# Substitutions in a minibinder against a metal-sensitive transcriptional regulator

The target is a metal-sensitive transcriptional regulator from Chloroflexota.

Target sequence: MRTSKEDALKRLSYIEGHLRGIRKMVEEDAYCVDILKQTHAIGRALDKFDEVLVRDHIGHCVPEGIRDGRDEQVLGELVQLFEVSRR

Starting binder sequence: SDEEEEALEFLKKENRQIFESRAAIIIAEYKQAQKEGGEDAAKEILKRLFSLLIEFIEKVFKQIRAIRKEFRQ

Modelled complex:
């Protein structure tokens, strides 16, 4: 069983619910500072979600690729993760 | 601005090259540890690889913010 998938989906569900709350705040003309606090919370939740994906890749895909003799592909994928994450 | 984007591209290229070089060393260490049958040692090396990636992402993110702040003034 792949527990990182379950953790990732749980974190996505949290983010989805939080976004629906923010949408409602905008519709109700909530104070903009209160909305911004909520979007900052979503940003932190997305950082944790990204960490789950990165940890899963390093814990499973990297060992698998090296075992299969795909060392150069593994390195290239890590570089890609680095480039995507440094947005 | 075009100057800002050129500075960001140079920063990304420089850090990518350094990260790639250091990650390759850690991958070689992991491969050797696996070959010698040291599962616990190999797992610790993977933790080091994760830490390296996170440290470099944080470093680059800070540098990007500094560049953008400079050009916004």
């Amino acid at each position: 069983m792949r527990t990182s998938k379950e953790d990732a989906l749980k974190r996505l569900s949290y983010i989805e619910g939080h976004l629906r709350g923010i949408r409602k705040m905008v519709e109700e003309d909530a104070y903009c500072v209160d909305i911004l606090k909520q979007t900052h919370a979503i940003g932190r939740a997305l950082d944790k979600f990204d960490e789950v994906l990165v940890r899963d890749h390093i814990g499973h895909c990297v060992p698998e690729g090296i075992r299969d003799g795909r060392d150069e592909q593994v390195l290239g994928e890590l570089v890609q993760l680095f480039e995507v994450s440094r947005r | 601005s075009d100057e800002e984007e050129e500075a960001l591209e140079f920063l990304k290229k420089e850090n990518r090259q350094i990260f790639e070089s250091r990650a390759a060393i850690i991958i070689a260490e992991y491969k050797q540890a696996q070959k010698e049958g040291g599962e616990d040692a190999a797992k610790e090396i993977l933790k080091r690889l994760f830490s390296l990636l996170i440290e470099f992402i944080e470093k680059v993110f800070k540098q990007i913010r500094a560049i953008r702040k400079e050009f916004r003034q």

All structures and binding effects described here are computed predictions, not measurements.

## Step 1. R16Q and E20Y

The R16Q/E20Y variant is predicted to be a weaker binder than the parent sequence (the best design so far, here the starting one). In the parent's first helix, R16 lies against target V79, F82 and E83 and forms a salt bridge with E83, while E20 rests on target L75 and V79. The variant cannot be placed reliably on the target. Neutral glutamine would forfeit the salt bridge, but the bulky tyrosine may also contribute. Neither substitution is kept.

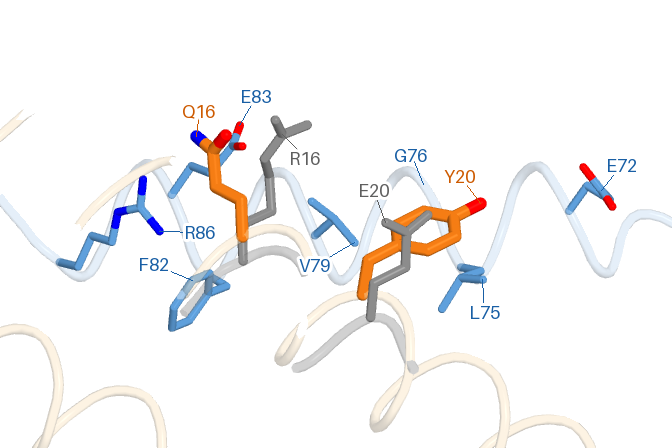
R16Q and E20Y overlaid on the parent pose, with old side chains in gray, new ones in orange and target residues, including L75, V79, F82 and E83, in blue. Here and below, any dashes link polar atoms that lie close in one sampled model; only those that persist from model to model count as bonds in the text.

## Step 2. F50E

For the F50E variant, predicted affinity falls relative to the parent sequence. F50, in the binder's second helix, sits against target V54, R55 and I58, and no dependable binding mode emerges with glutamate there. The cost of placing a charge beside two aliphatic side chains probably outweighs any attraction to R55. F50 stays.

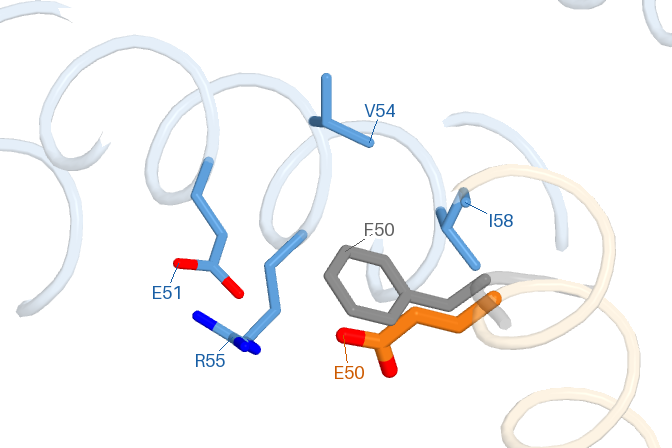
F50E overlaid on the parent pose beside target E51, V54, R55 and I58.

## Step 3. L49A and F56I

If the binder takes on L49A and F56I, its engagement with the target is expected to be impaired. In the second helix, L49 meets target L78 and F56 meets target F82; the variant's placement is uncertain. Both replacements are smaller and may leave hydrophobic surface uncovered, though their effects cannot be separated. Both are discarded.

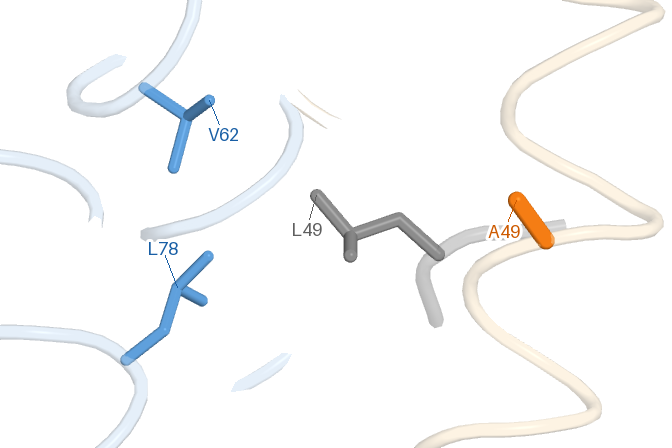
L49A overlaid on the parent pose near target V62 and L78.

## Step 4. E58A

With E58A, the binder is predicted to grip the target about as well as the parent sequence does. Neither glutamate nor alanine at this second-helix position makes a lasting target contact. Both suit a helix, which may explain why the exchange matters so little. E58 is retained.

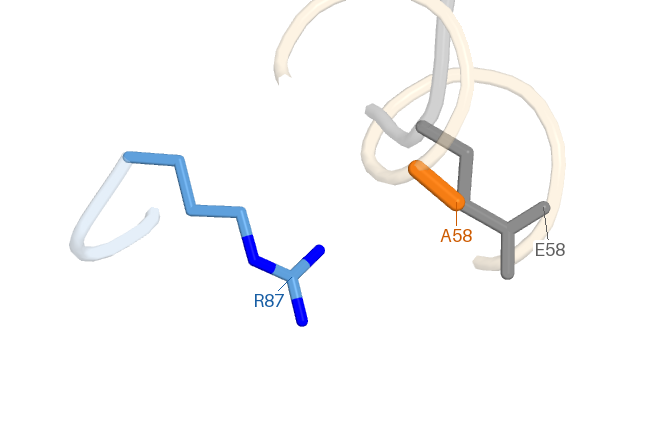
E58A shown with target R87.

## Step 5. K13Q, Y30D and L46E

The K13Q/Y30D/L46E variant's engagement with the target is predicted to fade. Binder K13 has no consistent partner, but Y30 in the first helix covers target P63 and I66, and L46 in the second touches target I58. The variant has no well-defined pose. Two carboxylates facing nonpolar surface are a plausible cause, since they would shed water with little in return, but no single substitution is isolated. The parent sequence stands.

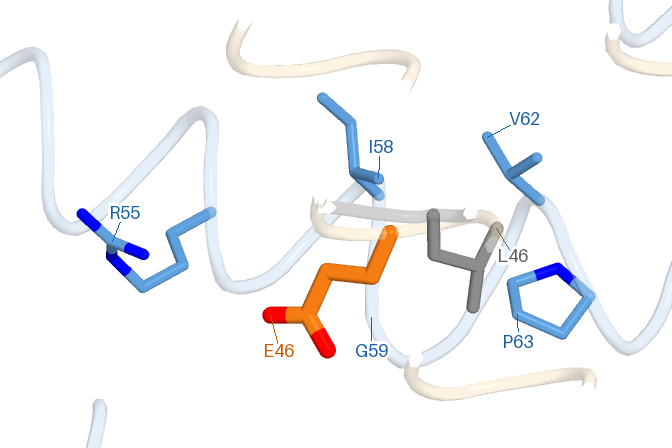
L46E shown with target R55, I58, V62 and P63.

## Step 6. K12Q, F19V and K31H

The computed outcome of K12Q, F19V and K31H is a loss of engagement. Along the first helix, K12 only grazes target R86, F19 nestles among target L78, V79 and F82, and K31 contacts target I66 and forms a salt bridge with target D71. The variant's bound arrangement is unresolved. Valine would fill less of the hydrophobic patch, and mostly neutral histidine would pair poorly with D71, so either could explain the loss. None is kept.

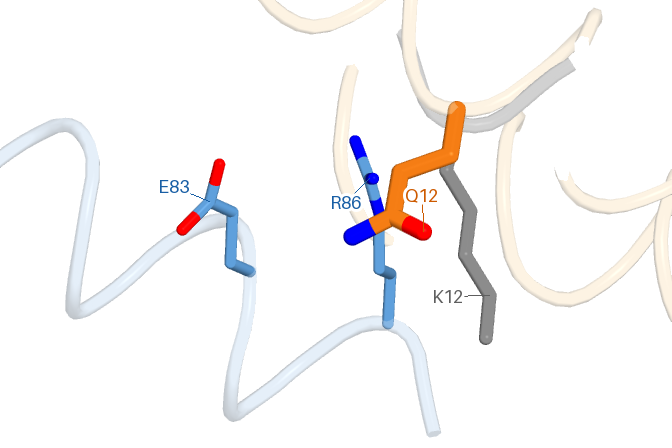
K12Q overlaid on the parent pose near target E83 and R86.

## Step 7. R16Y

The R16Y variant is modelled as a weaker binder than the parent sequence, and is dropped. It yields no trustworthy pose. Tyrosine could in principle cover target V79 and F82 as arginine does, but it cannot form the salt bridge with target E83. Together with the loss in step 1, this suggests that positive charge is useful at binder position 16.

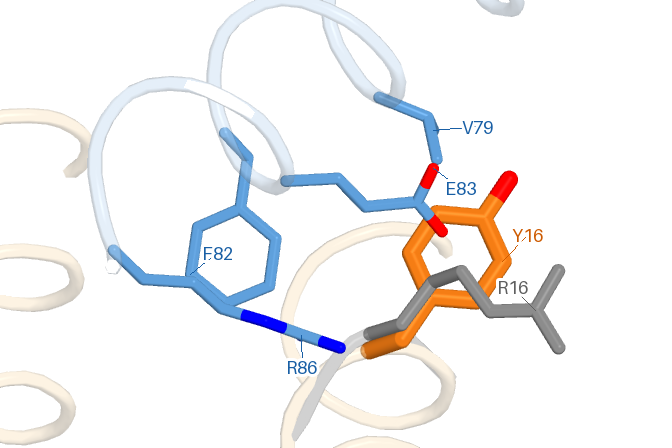
R16Y overlaid on the parent pose beside target V79, F82, E83 and R86.

## Step 8. E20R and K31L

For the E20R/K31L variant, computed affinity drops below that of the parent sequence. E20R reverses the charge beside target L75 and V79, while K31L removes the amine that pairs with target D71. The missing salt bridge is a reasonable suspect, but the substitutions come together and the new contacts cannot be assigned. Neither is carried forward.

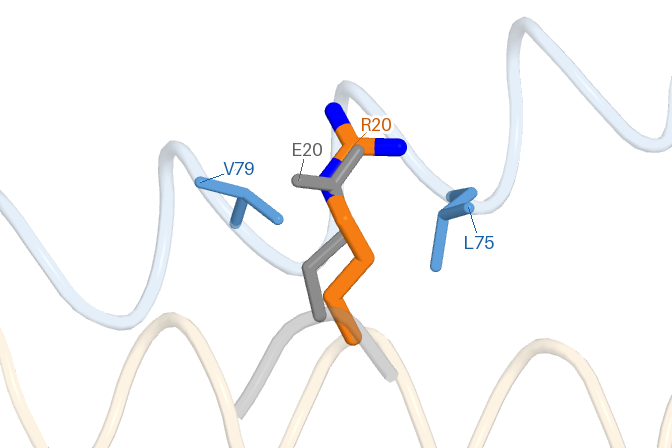
E20R shown with target L75 and V79.

## Step 9. A24S

If the binder takes on A24S, its engagement is predicted to be impaired. A24, in the first helix, only brushes target L75, and the serine variant settles into no clear pose. So light a contact does not readily explain the result. Serine's polarity beside a leucine, or its lower helix propensity, may be responsible. A24 stays.

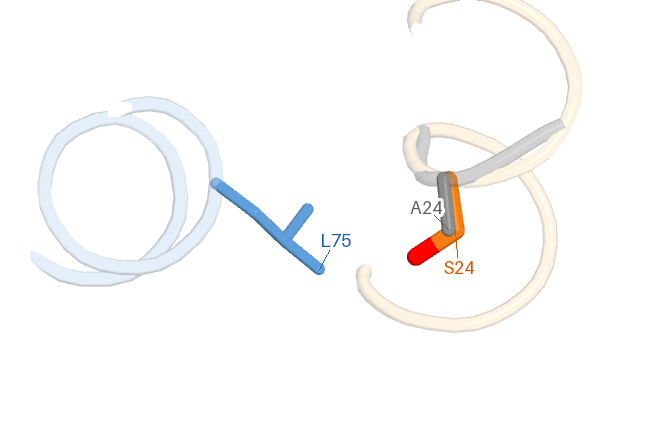
A24S overlaid on the parent pose next to target L75.

## Step 10. F50R and I57Y

With F50R and I57Y, the binder is expected to grip the target less well. In the parent's second helix, F50 covers target V54, R55 and I58, and I57 touches target S85; the variant cannot be positioned with confidence. As in step 2, a charge replaces the ring at position 50, this time one that R55 could repel. Tyrosine might also crowd the target loop at S85. Both substitutions are set aside.

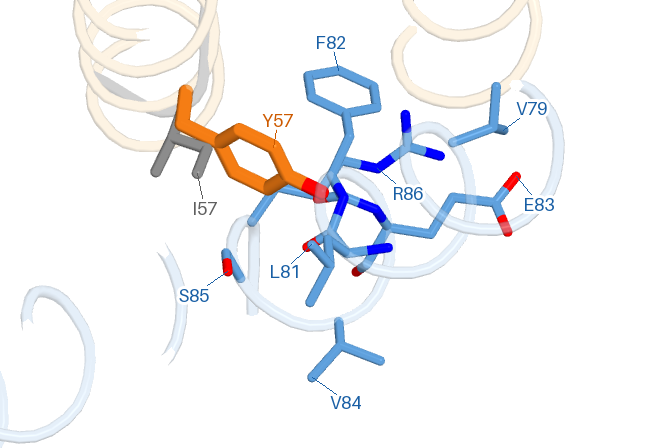
I57Y overlaid on the parent pose near target L81, F82, S85 and R86.

## Step 11. F61H

The F61H variant's engagement with the target is predicted to intensify. F61, in the second helix, has no persistent target contact, whereas H61 lies against target R86. Elsewhere, binder L49 gains contact with target I58, and binder R16 loses contact with target F82. A smaller ring capable of hydrogen bonding probably suits the polar loop around R86 better than a phenyl group does. F61H enters the parent sequence.

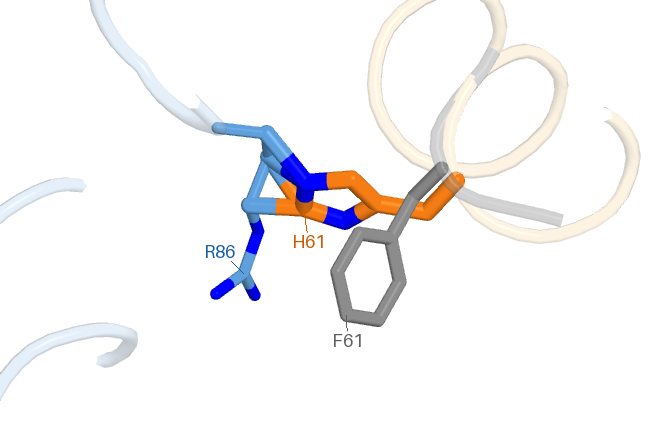
F61H shown with target R86.

## Step 12. F50Y

The predicted outcome of F50Y is essentially no change in engagement. Y50 keeps the contacts with target V54, R55 and I58. Binder L53 shifts from target V54 to L81, binder I57 shifts from target S85 to F82, and binder L49 leaves target I58. Retaining the aromatic ring seems to preserve packing that charged replacements do not support. With no gain, F50Y is not adopted at this step.

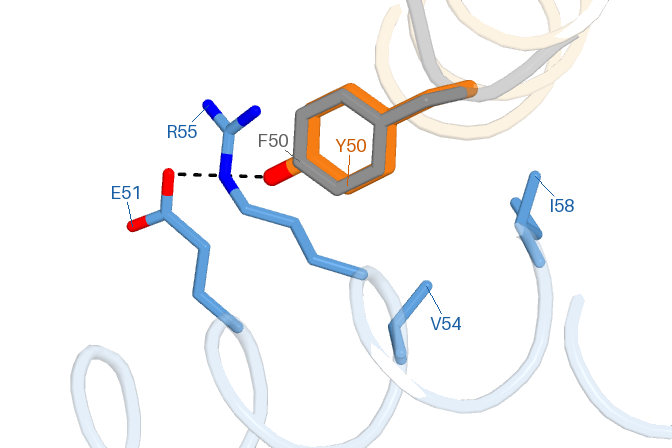
F50Y shown with target E51, V54, R55 and I58.

## Step 13. E20Q and Y30N

The E20Q/Y30N variant is predicted to be a far weaker binder than the parent sequence. No credible complex is obtained. Glutamine keeps roughly the shape of E20 against target L75 and V79, whereas asparagine offers target P63 and I66 much less nonpolar surface than Y30. This echoes Y30D in step 5, although neither step tests position 30 alone. The pair is rejected.

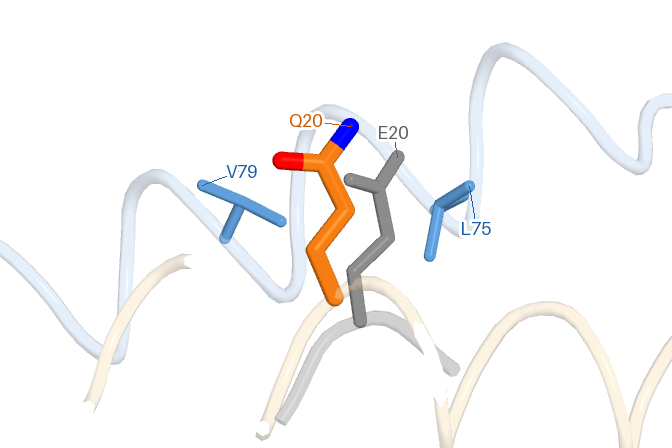
E20Q shown with target L75 and V79.

## Step 14. V60N

For the V60N variant, predicted affinity rises relative to the parent sequence. Both side chains at this second-helix position touch target F82. The new contacts arise nearby, where binder L53 reaches target L81 and binder I57 reaches target F82. The helix may seat itself better, but the same contacts appear in step 12 without benefit, so they are at most a partial explanation. V60N is carried forward.

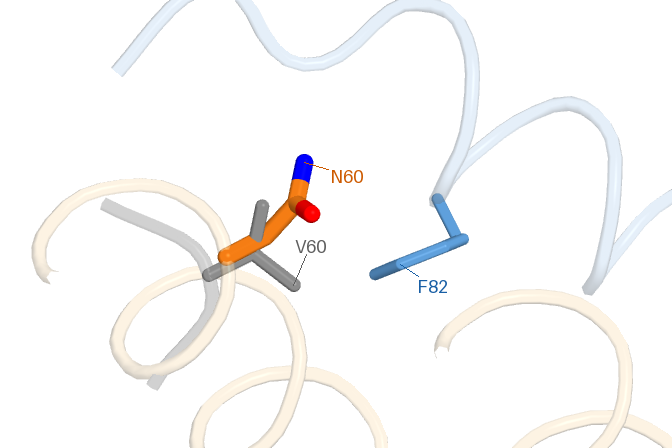
V60N shown with target F82.

## Step 15. F19Y and A24F

If the binder takes on F19Y and A24F, its engagement is expected to be severely impaired. F19Y adds a hydroxyl among target L78, V79 and F82, and A24F puts a large ring where a methyl group just reaches target L75. The variant finds no reliable placement. A buried polar group, steric crowding or both could be responsible. The parent sequence is unchanged.

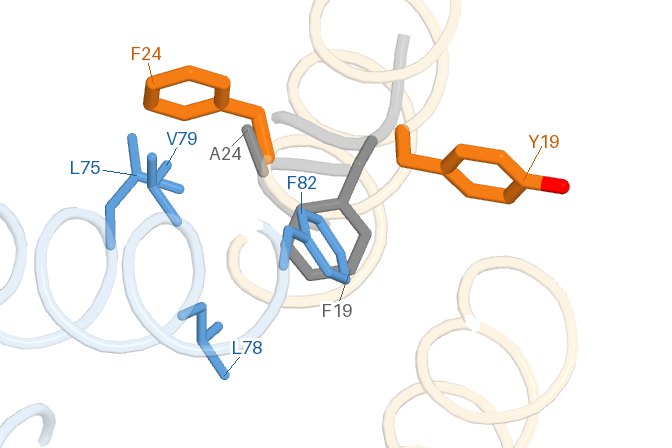
F19Y and A24F shown with target L75, L78, V79 and F82.

## Step 16. F50Y and F56E

With F50Y and F56E, the binder is predicted to grip the target better. Y50 holds target V54, R55 and I58 but lacks the contact with target E51 that F50 makes in this parent. E56 still leans on target F82, presumably through its methylene groups, so a ring appears dispensable there. These contacts do not explain the gain. The neutral result for F50Y in step 12 points toward F56E or the combination, but the parent has since changed. Both are kept.

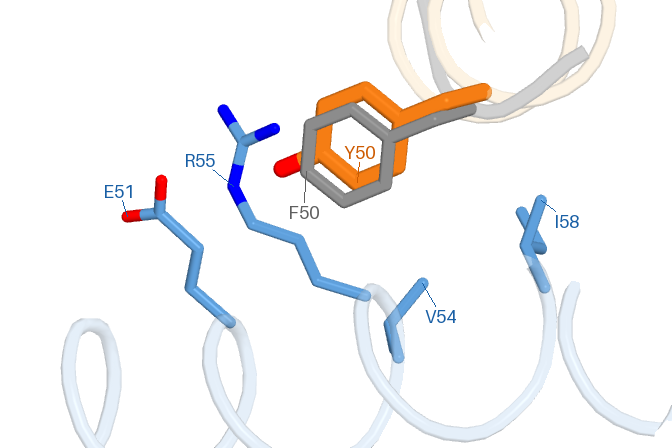
F50Y shown beside target E51, V54, R55 and I58.

## Step 17. L49K

The L49K variant's engagement is predicted to fade sharply. Binder L49 rests against target L78, and with lysine there the complex is no longer well defined. Burying a charge against leucine is probably costly. The loss in step 3, which includes L49A, is also consistent with a need for a sizeable hydrophobic side chain here. L49 stays.

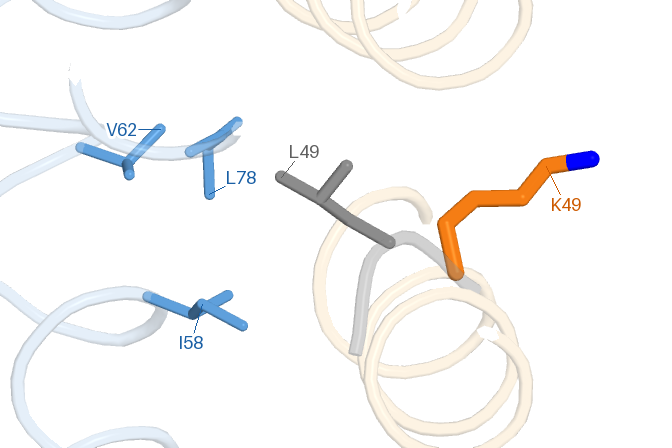
L49K shown with target I58, V62 and L78.

## Step 18. Y30V, A42E and I57T

The computed outcome of Y30V, A42E and I57T is an improvement in engagement. V30 gives up target P63 but keeps target I66, and unlike the aspartate and asparagine tried earlier, it is nonpolar. In the second helix, E42 forms a salt bridge with target R67 where alanine has no regular partner, and T57 retains target F82 and S85.

Binder Q34 also now contacts target R67 and hydrogen-bonds to its backbone, while binder I27 gains target V74. The added polar contacts around R67 plausibly help, though no one substitution can be credited. All three join the parent sequence.

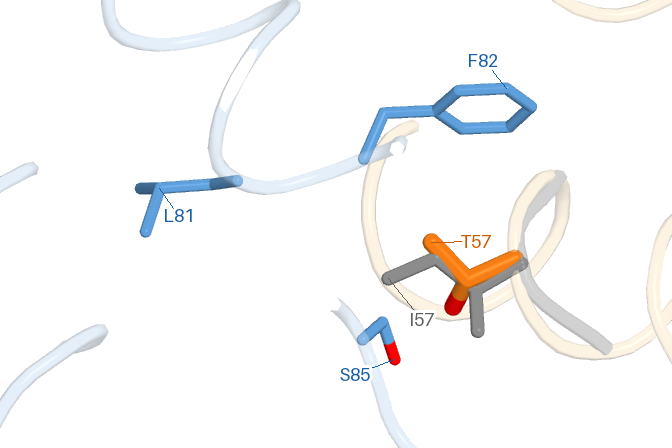
I57T shown with target L81, F82 and S85.

## Step 19. E20K

The E20K variant is predicted to bind about as well as the parent sequence. K20 touches target L75 and V79 just as glutamate does; binder R16 regains target F82, and binder H61 loses target S85. Position 20 appears to contribute through its aliphatic stem, with charge mattering little. This hints that the losses in steps 8 and 13 owe more to K31L and Y30N than to their partners. E20 is retained.

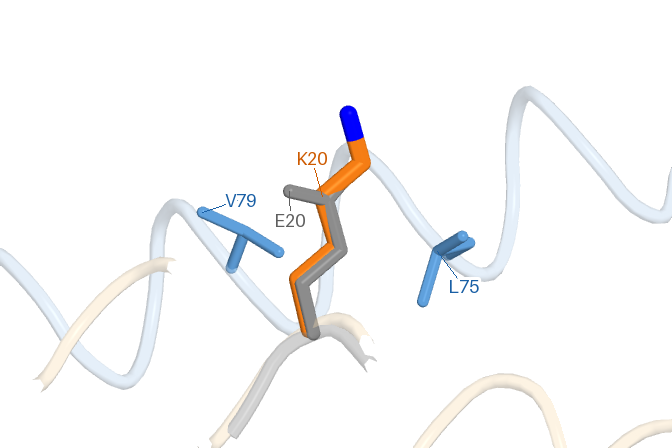
E20K shown with target L75 and V79.

## Final design

The best design is the step 18 variant, which carries Y30V, A42E, F50Y, F56E, I57T, V60N and F61H. It is predicted to bind far better than the starting sequence, and its interface is modelled with confidence.

Final binder sequence: SDEEEEALEFLKKENRQIFESRAAIIIAEVKQAQKEGGEDAEKEILKRLYSLLIEETEKNHKQIRAIRKEFRQ

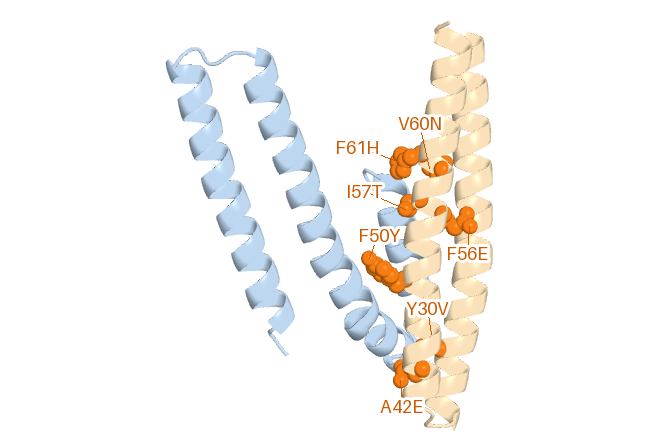
The whole final complex, with the target in pale blue, the binder in pale orange and side chains that differ from the start as orange spheres.

## What the target wants from a binder

The predictions favor a hydrophobic face spanning both binder helices. On the first, F19 covers target L78, V79 and F82, a small A24 meets target L75, and I27 reaches target I66, V74, L75 and L78. Position 30 appears to need a nonpolar side chain against target I66, with valine sufficing. On the second, L46 covers target I58 and P63, L49 meets target L78, and L53 meets target L81 and F82. Either phenylalanine or tyrosine at position 50 suits target V54, R55 and I58.

Around this face, the predictions favor complementary charges, with binder R16, K31 and E42 pairing with target E83, D71 and R67, respectively. Binder Q34 hydrogen-bonds to the target backbone at P63 and R67, and binder H61 does so at S85. Polar residues are accommodated at binder positions 56, 57 and 60 around target F82, and position 20 accepts glutamate or lysine.

Single substitutions argue against glutamate at binder position 50, lysine at 49, serine at 24 and tyrosine at 16. Combined substitutions suggest, less firmly, avoiding short polar residues at 30, a charge at 46, large rings at 24 or 57, and replacement of F19 or K31. Overall, the predictions favor keeping the hydrophobic centre and its flanking salt bridges intact while adding polar contacts at the edges.